Interviewer: A binder for the STAS/SEC14 domain-containing protein from a BD1-7 clade bacterium faces a site rich in oily side chains, with charged ones among them. How do we cover the first kind while accommodating the second? We start with a nanobody, numbered sequentially along its chain, as is the target.

Target: MLVKIDLGIADNLAYSWSGRISEDDMLRVLTDIRNATADDRKISFYQEIHSFDGIELDALVEKIRLLFDISIRHFKTIVLVTDKKWMHKLALIEDRLFQNVSIQCFSSDKKADAHAFIKAQ

Starting nanobody: EVQLVESGGGLVQPGGSLRLSCAASGRTSGIFAMGWFRQAPGQEREFVALIAWRDDSTDYSDSAKGRFTISRDNAKNTVYLQMNSLKPEDTGVYFCAAFVVLLFLFEYWGQGTQVTVSS

Predicted complex (target, then binder):
């Protein structure tokens, strides 16, 4: 299940992910990102992840990802809220590799801190 | 698109070893990390090991540390999991994963390879 969140921030997209993520959910997020990054605008991106089941996408959705030409350069800030320790480590690796993007991961008991952090950006 | 194919699973006795391979193909230029995960029946998918694509730094779960080694070959599109001192608790389906840009928006998973540790 995918739920869009309104954090009240300009140039921001925020989502809550739980259970199975459908192809239609993923297409909605990709469309939102394309629209929000039009004219070389950069956005902040916020994700809450409540359960880990992976995301299974068919070949059509993969082609749509490629057509949208989405890359890390479209983002100035990425925030992740999750209790999975390996996701925290992955975020640290990603943050070190992509110097132009601020990537931060918070545990679920620090959700208010995550909201404050992304709003301050 | 990224396609991931795992191989190297099988039946092994406790204390034995297996080497898993994961070959990545397709548009791999965006991958920044690859890893191994496992799932026992009725359980959530559990992290095992992770390797950063550009500097080869690694991380392991507590259960894997000291027994398992993640590595990649010079072709940079294949990762390996060397599993030593295997225990029955290591039984499960092992999945390879590739992470591209946004955590969990652009991830790819293989079909999995079965590892069974039993006498």
């Amino acid at each position: 299940m995918l739920v869009k969140i309104d954090l009240g921030i300009a140039d921001n997209l925020a989502y809550s992910w739980s259970g199975r993520i459908s192809e239609d959910d993923m297409l909605r997020v990709l469309t939102d990102i394309r629209n929000a990054t039009a004219d070389d605008r950069k956005i902040s991106f916020y994700q809450e992840i409540h359960s880990f089941d992976g995301i299974e996408l068919d070949a059509l959705v993969e082609k749509i990802r490629l057509l949208f030409d989405i890359s890390i350069r479209h983002f100035k800030t990425i925030v992740l809220v999750t209790d999975k320790k390996w996701m925290h480590k992955l975020a640290l690796i990603e943050d070190r590799l992509f110097q132009n993007v601020s990537i931060q991961c918070f545990s679920s008991d620090k959700k208010a801190d995550a909201h404050a952090f992304i709003k301050a950006q | 698109e990224v396609q991931l194919v795992e191989s190297g699973g099988g039946l092994v006795q406790p204390g034995g070893s297996l080497r898993l391979s994961c070959a990545a193909s397709g548009r791999t230029s965006g991958i920044f990390a690859m890893g191994w995960f496992r799932q026992a029946p009725g359980q959530e998918r559990e992290f095992v090991a992770l390797i950063a694509w550009r500097d080869d730094s690694t991380d392991y779960s507590d259960s894997a540390k000291g027994r398992f080694t993640i590595s990649r070959d010079n072709a940079k599109n294949t990762v390996y999991l060397q599993m030593n001192s295997l225990k029955p608790e290591d039984t499960g389906v092992y999945f390879c994963a590739a992470f591209v840009v946004l955590l969990f928006l652009f991830e790819y998973w293989g079909q999995g390879t079965q590892v069974t540790v039993s006498s």

Designer: The nanobody lays its hydrophobic CDR3 loop across the target's helices and strands, while CDR2 meets target K89 and R96. All structures and outcomes here are computed, and none is measured. Each replacement is made on the working design, the best so far, and compared with it.

Interviewer: In CDR3, L103 touches target L80, L90 and A91, and its backbone hydrogen-bonds to target Q47. Does L103R make the association less stable?

Designer: No, predicted stability is about the same, so leucine stays. The arginine finds no consistent partner, and binder E-rich contacts aside from the loop are not all spared: D55 loses its salt bridge to target R96. Why these losses cost so little is unclear.

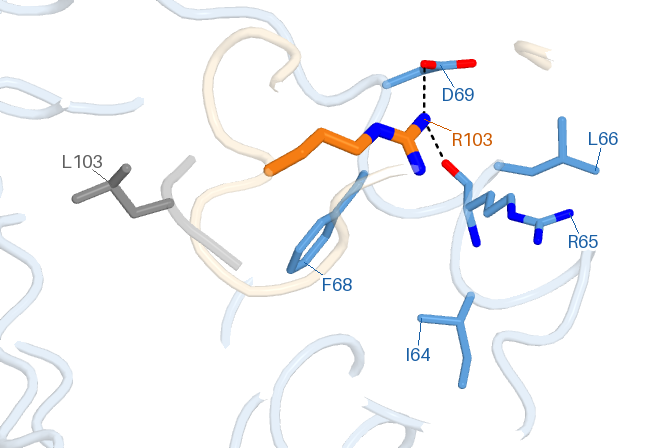
L103R near target I64, R65, L66, F68 and D69, with the old binder laid onto the new pose; in close-ups the old side chain is gray, the new one orange and target residues blue. Here and below, any dashes link polar atoms that lie close in one sampled model; the text follows the consensus of the predictions, so the two can differ.

Interviewer: D55, in CDR2, forms that salt bridge with target R96. In which direction does D55S push binding?

Designer: Downward, in the prediction, and the binder can no longer be placed reliably. Serine is short and neutral, so the missing charge pairing is a plausible cause. We keep aspartate.

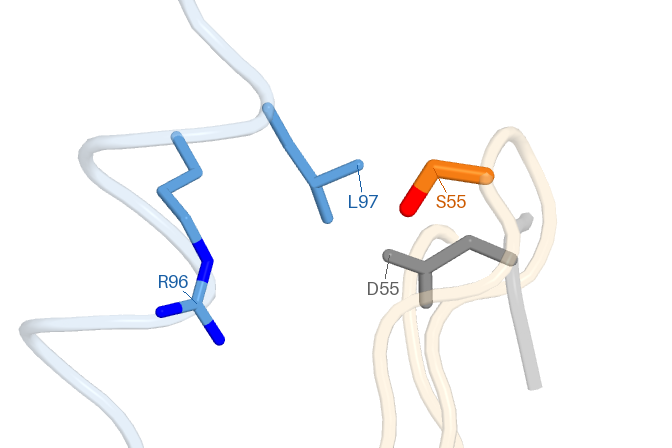
D55S beside target R96 and L97.

Interviewer: Its neighbor S57 hydrogen-bonds to the same target arginine. Does binding rise after S57H?

Designer: No, predicted binding stays flat. Histidine also hydrogen-bonds to target R96, apparently doing the same job with more bulk. Serine remains.

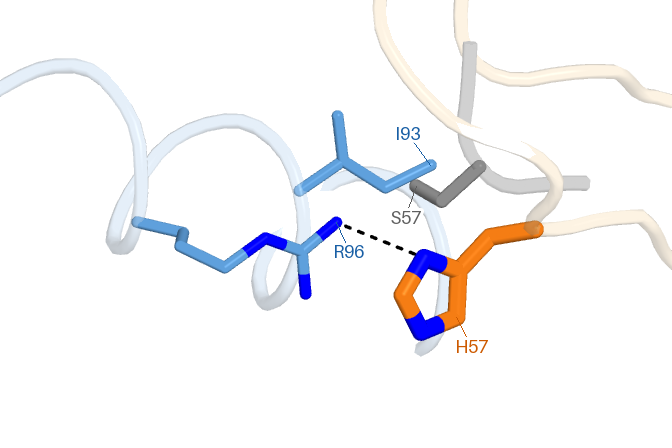
S57H beside target I93 and R96.

Interviewer: V101, in CDR3, rests against target I72. How would binding shift with V101I?

Designer: It would probably not shift. The pose does, bringing isoleucine against target F68 and D69. Binder V100 gains target R65 while binder L102 leaves target F75 and I78, which looks like an even trade. Valine stays.

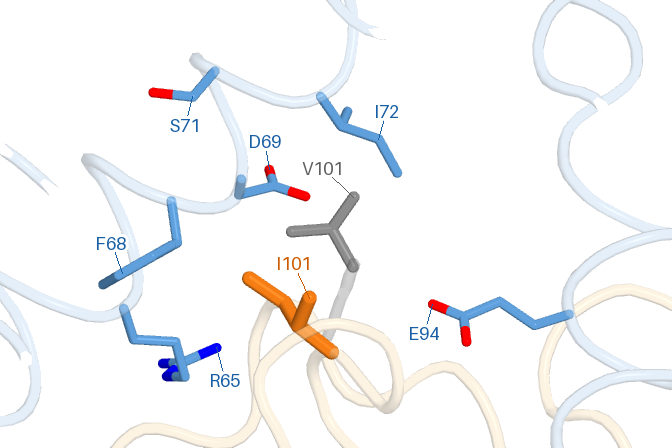
V101I among target R65, F68, D69, S71, I72 and E94.

Interviewer: L50, in CDR2, lies against target L90 and I93. What happens to affinity with L50K?

Designer: Predicted affinity falls sharply, and no dependable pose emerges. Lysine would put a charge against an oily helix face, a likely penalty, although this round cannot separate charge from shape. We retain leucine.

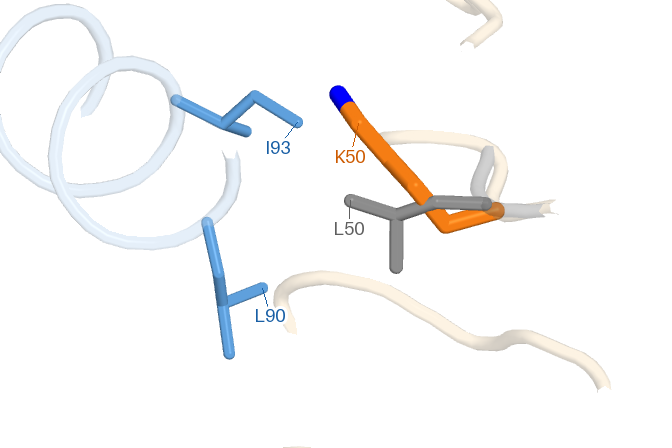
L50K laid onto the earlier design's pose, beside target L90 and I93.

Interviewer: F32, in CDR1, spans target L90, I93, E94, L97 and F98. Does F32L make the association less stable?

Designer: Yes, the modelled association is less stable, and its geometry becomes uncertain. Leucine is still hydrophobic, but probably cannot cover as much of the helix as a flat ring. Phenylalanine stays.

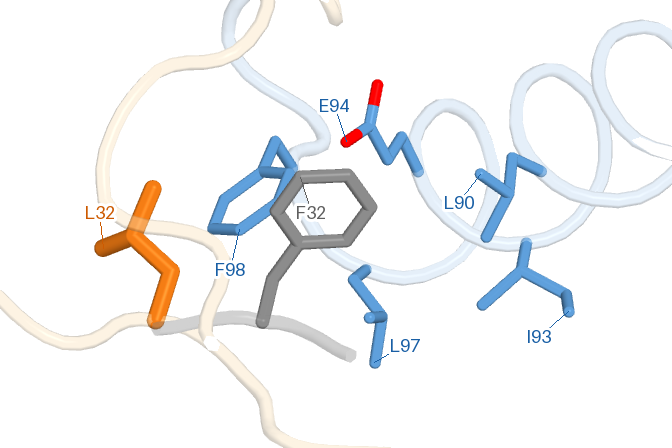
F32L with target L90, I93, E94, L97 and F98.

Interviewer: Back to binder L103, beside target Q47, L80, L90 and A91. Which way does L103Y push binding?

Designer: Nowhere; predicted binding stays put. The binder shifts, and tyrosine settles against target F45, F68, F75 and I78. That aromatic company may offset the salt bridges lost from binder E44 to target K84 and from binder D55 to target R96. The working design is unchanged.

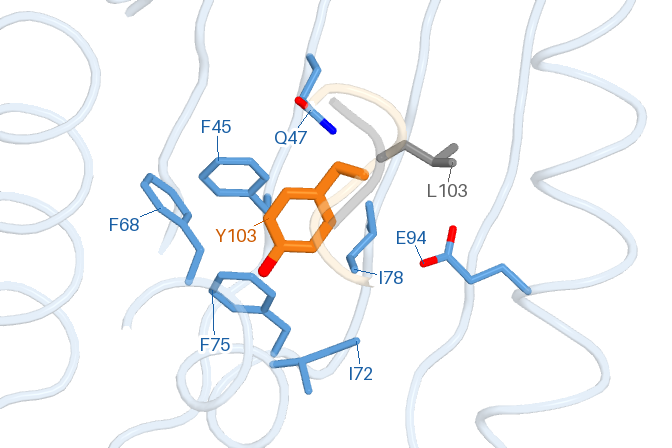
L103Y among target F45, Q47, F68, I72, F75, I78 and E94.

Interviewer: F106, in CDR3, touches target L30, R65 and I70. Does binding rise after F106L?

Designer: No, computed binding stays level. Leucine only grazes target I64, but in a shifted pose binder L102 reaches target L90 and A91, and binder L103 reaches target F45. The loop seems to compensate by rearranging. We keep phenylalanine.

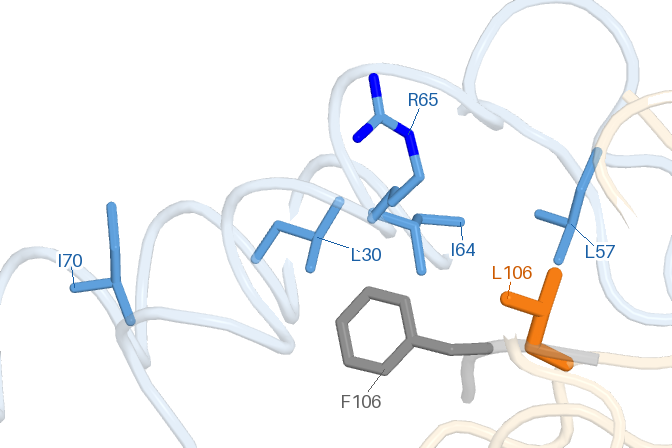
F106L with target L30, L57, I64, R65 and I70.

Interviewer: Binder D55 still pairs with target R96. How would binding shift with D55E?

Designer: It would probably strengthen, and D55E enters the working design. Glutamate keeps the salt bridge, while target K89 trades its salt bridge with binder D59 for a hydrogen bond with binder S57. Taken with the serine result, this suggests that the negative charge matters and that extra reach lets CDR2 sit more comfortably.

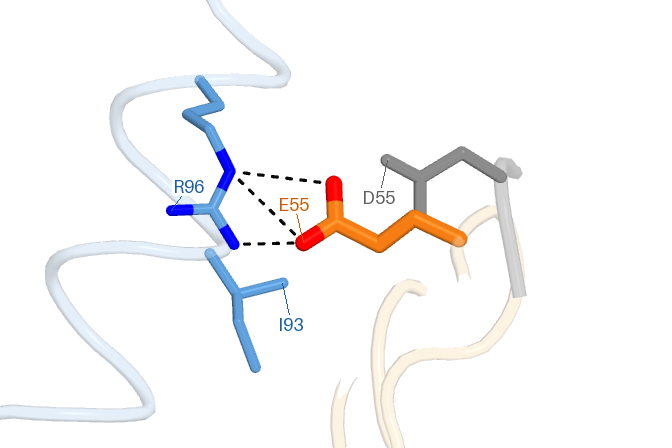
D55E beside target I93 and R96.

Interviewer: In this working design, L105 of CDR3 contacts target F45. What happens to affinity with L105P?

Designer: Predicted affinity drops steeply, with no trustworthy placement. Proline shortens the side chain's reach, removes a backbone hydrogen-bond donor and constrains the loop, any of which could hurt. Leucine remains.

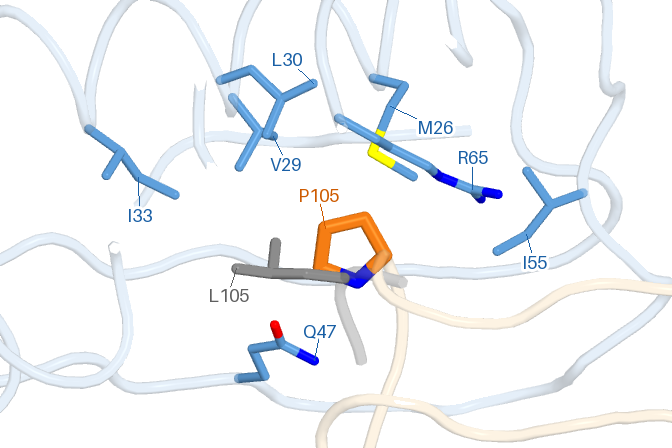
L105P laid onto the earlier design's pose, near target M26, V29, L30, I33, Q47, I55 and R65.

Interviewer: Binder L103 now touches target L80, M87, L90 and A91. Does L103F make the association less stable?

Designer: No, it is predicted to become more stable, and we carry L103F forward. Phenylalanine meets the same residues, while binder Y108 gains a hydrogen bond to target E62 and binder W109 reaches target G54. The ring may fill this hollow better than leucine, without the polar groups that arginine and tyrosine must accommodate.

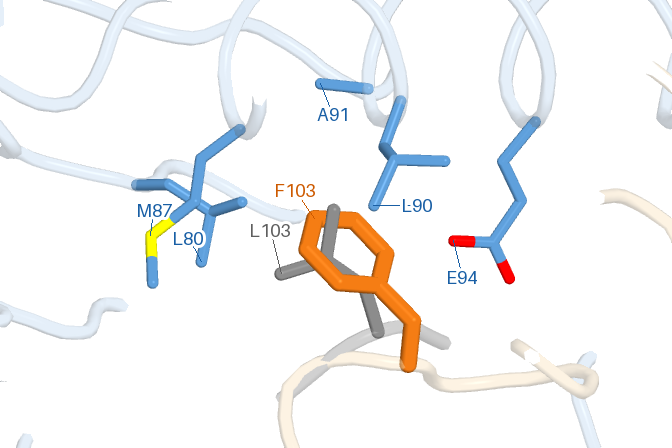
L103F with target L80, M87, L90, A91 and E94.

Interviewer: With that ring in place, binder L105 lies against target W17 and M26. In which direction does L105I push binding?

Designer: Far downward, by prediction, and the pose becomes unreliable. Isoleucine is just as oily but branches next to the backbone, so shape is the likely problem. We keep leucine.

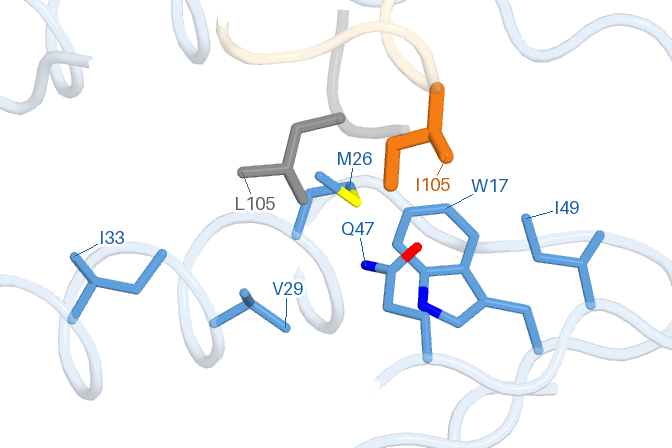
L105I laid onto the earlier design's pose, near target W17, M26, V29, I33, Q47 and I49.

Interviewer: Take the same leucine, against target W17 and M26. Does binding rise after L105T?

Designer: No, predicted binding falls heavily, again without a settled pose, so leucine stays. Threonine branches early too and adds a hydroxyl to greasy surroundings. Like proline and isoleucine, it crowds the backbone, which suggests that the loop needs leucine's freedom and reach.

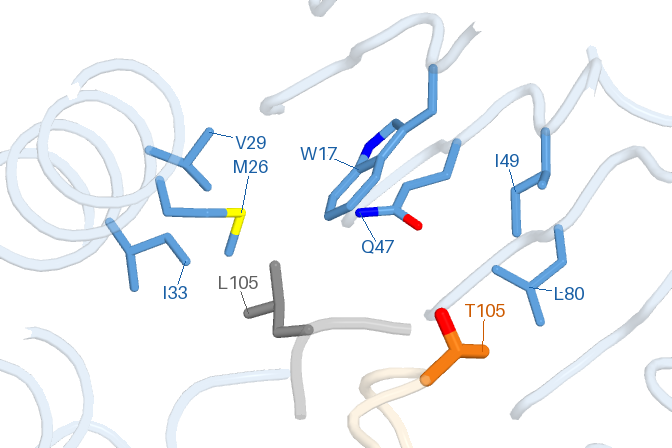
L105T laid onto the earlier design's pose, near target W17, M26, V29, I33, Q47, I49 and L80.

Interviewer: Binder L50 currently touches target W86, K89 and L90. How would binding shift with L50V?

Designer: It would likely weaken a great deal. Valine touches target I93 instead, and as the pose moves, binder L105 loses target M26 and binder W109 loses target F52 and G54. The shorter side chain may seat the whole nanobody differently. Leucine is retained.

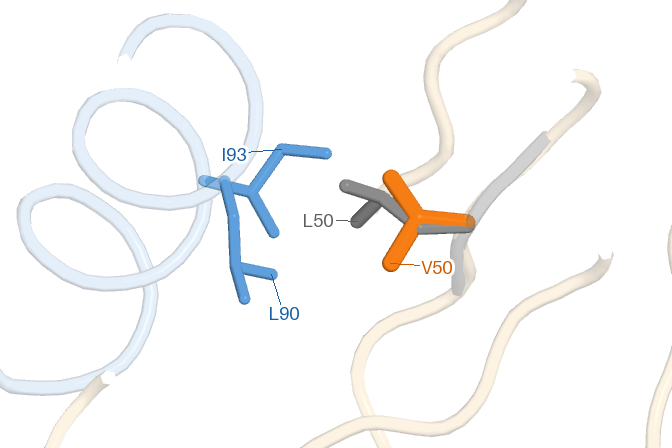
L50V beside target L90 and I93, with the old binder laid onto the new pose.

Interviewer: F104, in CDR3, lies on target F45, Q47, I78 and L80. What happens to affinity with F104I?

Designer: Predicted affinity holds steady. Isoleucine keeps target Q47 and finds target I49 and F52, though binder L50 loses target W86. This stretch seems to offer alternative hydrophobic resting places. The working design keeps phenylalanine.

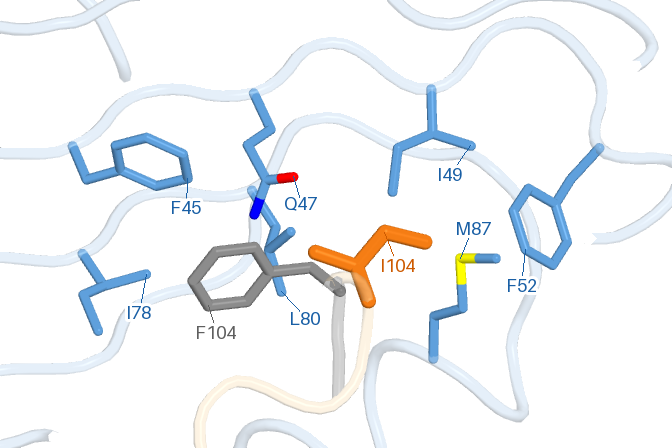
F104I among target F45, Q47, I49, F52, I78, L80 and M87.

Interviewer: Return to binder L50, against target W86, K89 and L90. Does L50I make the association less stable?

Designer: Yes, much less stable in the prediction, with no clear docking arrangement. Isoleucine matches leucine in size and lacks charge, yet fares badly, as lysine and valine do. I infer that leucine's particular shape matters here, and it stays.

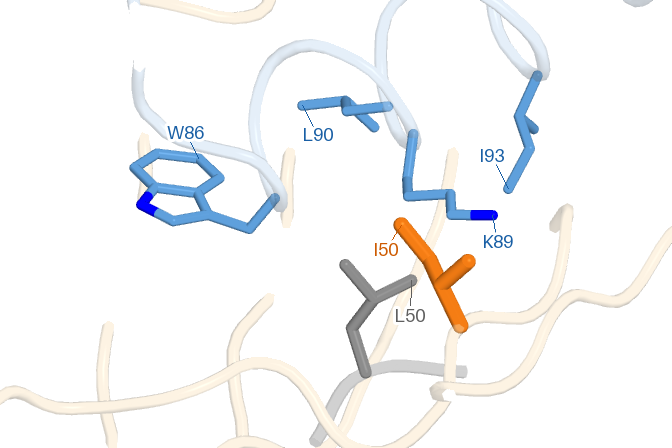
L50I with target W86, K89, L90 and I93.

Interviewer: F99, near the start of CDR3, contacts target W86 and L90. Which way does F99S push binding?

Designer: Upward, by prediction, so F99S joins the working design. Serine merely brushes target L90. Binder E44 and the backbone of binder R45 now engage target D53, although R45 also nears the like charge of target R20. Some packing is lost, including binder F103 against target L80. Removing the ring may let CDR3 resettle, since binder L105 and F106 now cover target W86 and L90.

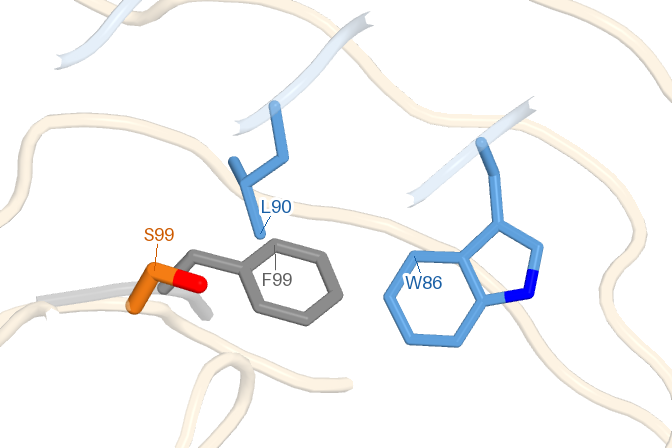
F99S beside target W86 and L90.

Interviewer: With binder F106 now on target W86 and L90, does binding rise after F106I?

Designer: No, predicted binding falls sharply, and the placement is doubtful. Isoleucine may cover target W86 poorly, or its early branch may strain the loop. Leucine's neutral result at this position comes from a design with different contacts, so the two are not directly comparable. Phenylalanine stays.

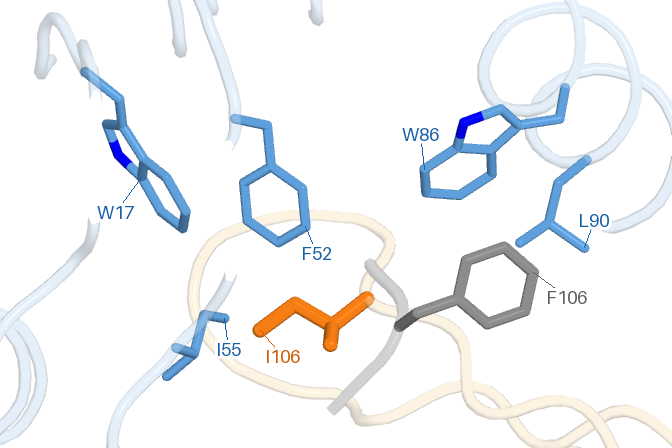
F106I with target W17, F52, I55, W86 and L90.

Interviewer: Which design comes out best overall?

Designer: The one carrying D55E + L103F + F99S. It is predicted to bind far better than the start, and its interface is modelled with confidence.

Final nanobody: EVQLVESGGGLVQPGGSLRLSCAASGRTSGIFAMGWFRQAPGQEREFVALIAWREDSTDYSDSAKGRFTISRDNAKNTVYLQMNSLKPEDTGVYFCAASVVLFFLFEYWGQGTQVTVSS

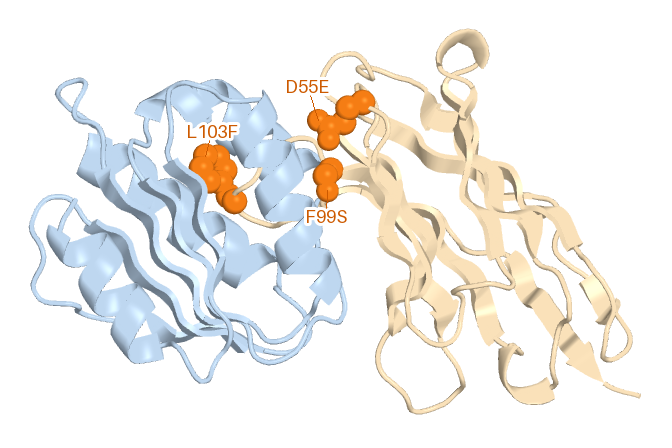
The whole final complex, with the target pale blue, the binder pale orange and the side chains that differ from the start as orange spheres.

Interviewer: What does this target want from a binder?

Designer: The predictions favor hydrophobic coverage of the target helix carrying W86, L90, I93 and L97, with phenylalanine at binder 32 and leucine at binder 50. Beside that patch, they favor an acid at binder 55, preferably glutamate, to pair with target R96.

In CDR3, they favor phenylalanine at 103, leucine at 105 and, once 99 is a small serine, phenylalanine at 106. The loop's partners vary between models, so these preferences are firmer than any single contact. Binder positions 57, 101 and 104 tolerate the replacements tried.

They disfavor removing the charge at binder 55, swapping the ring at 32 for leucine, lysine at 50 and proline at 105. Above all, they warn against early-branching side chains at binder 50, 105 and 106, where matching the oiliness without the shape appears not to be enough.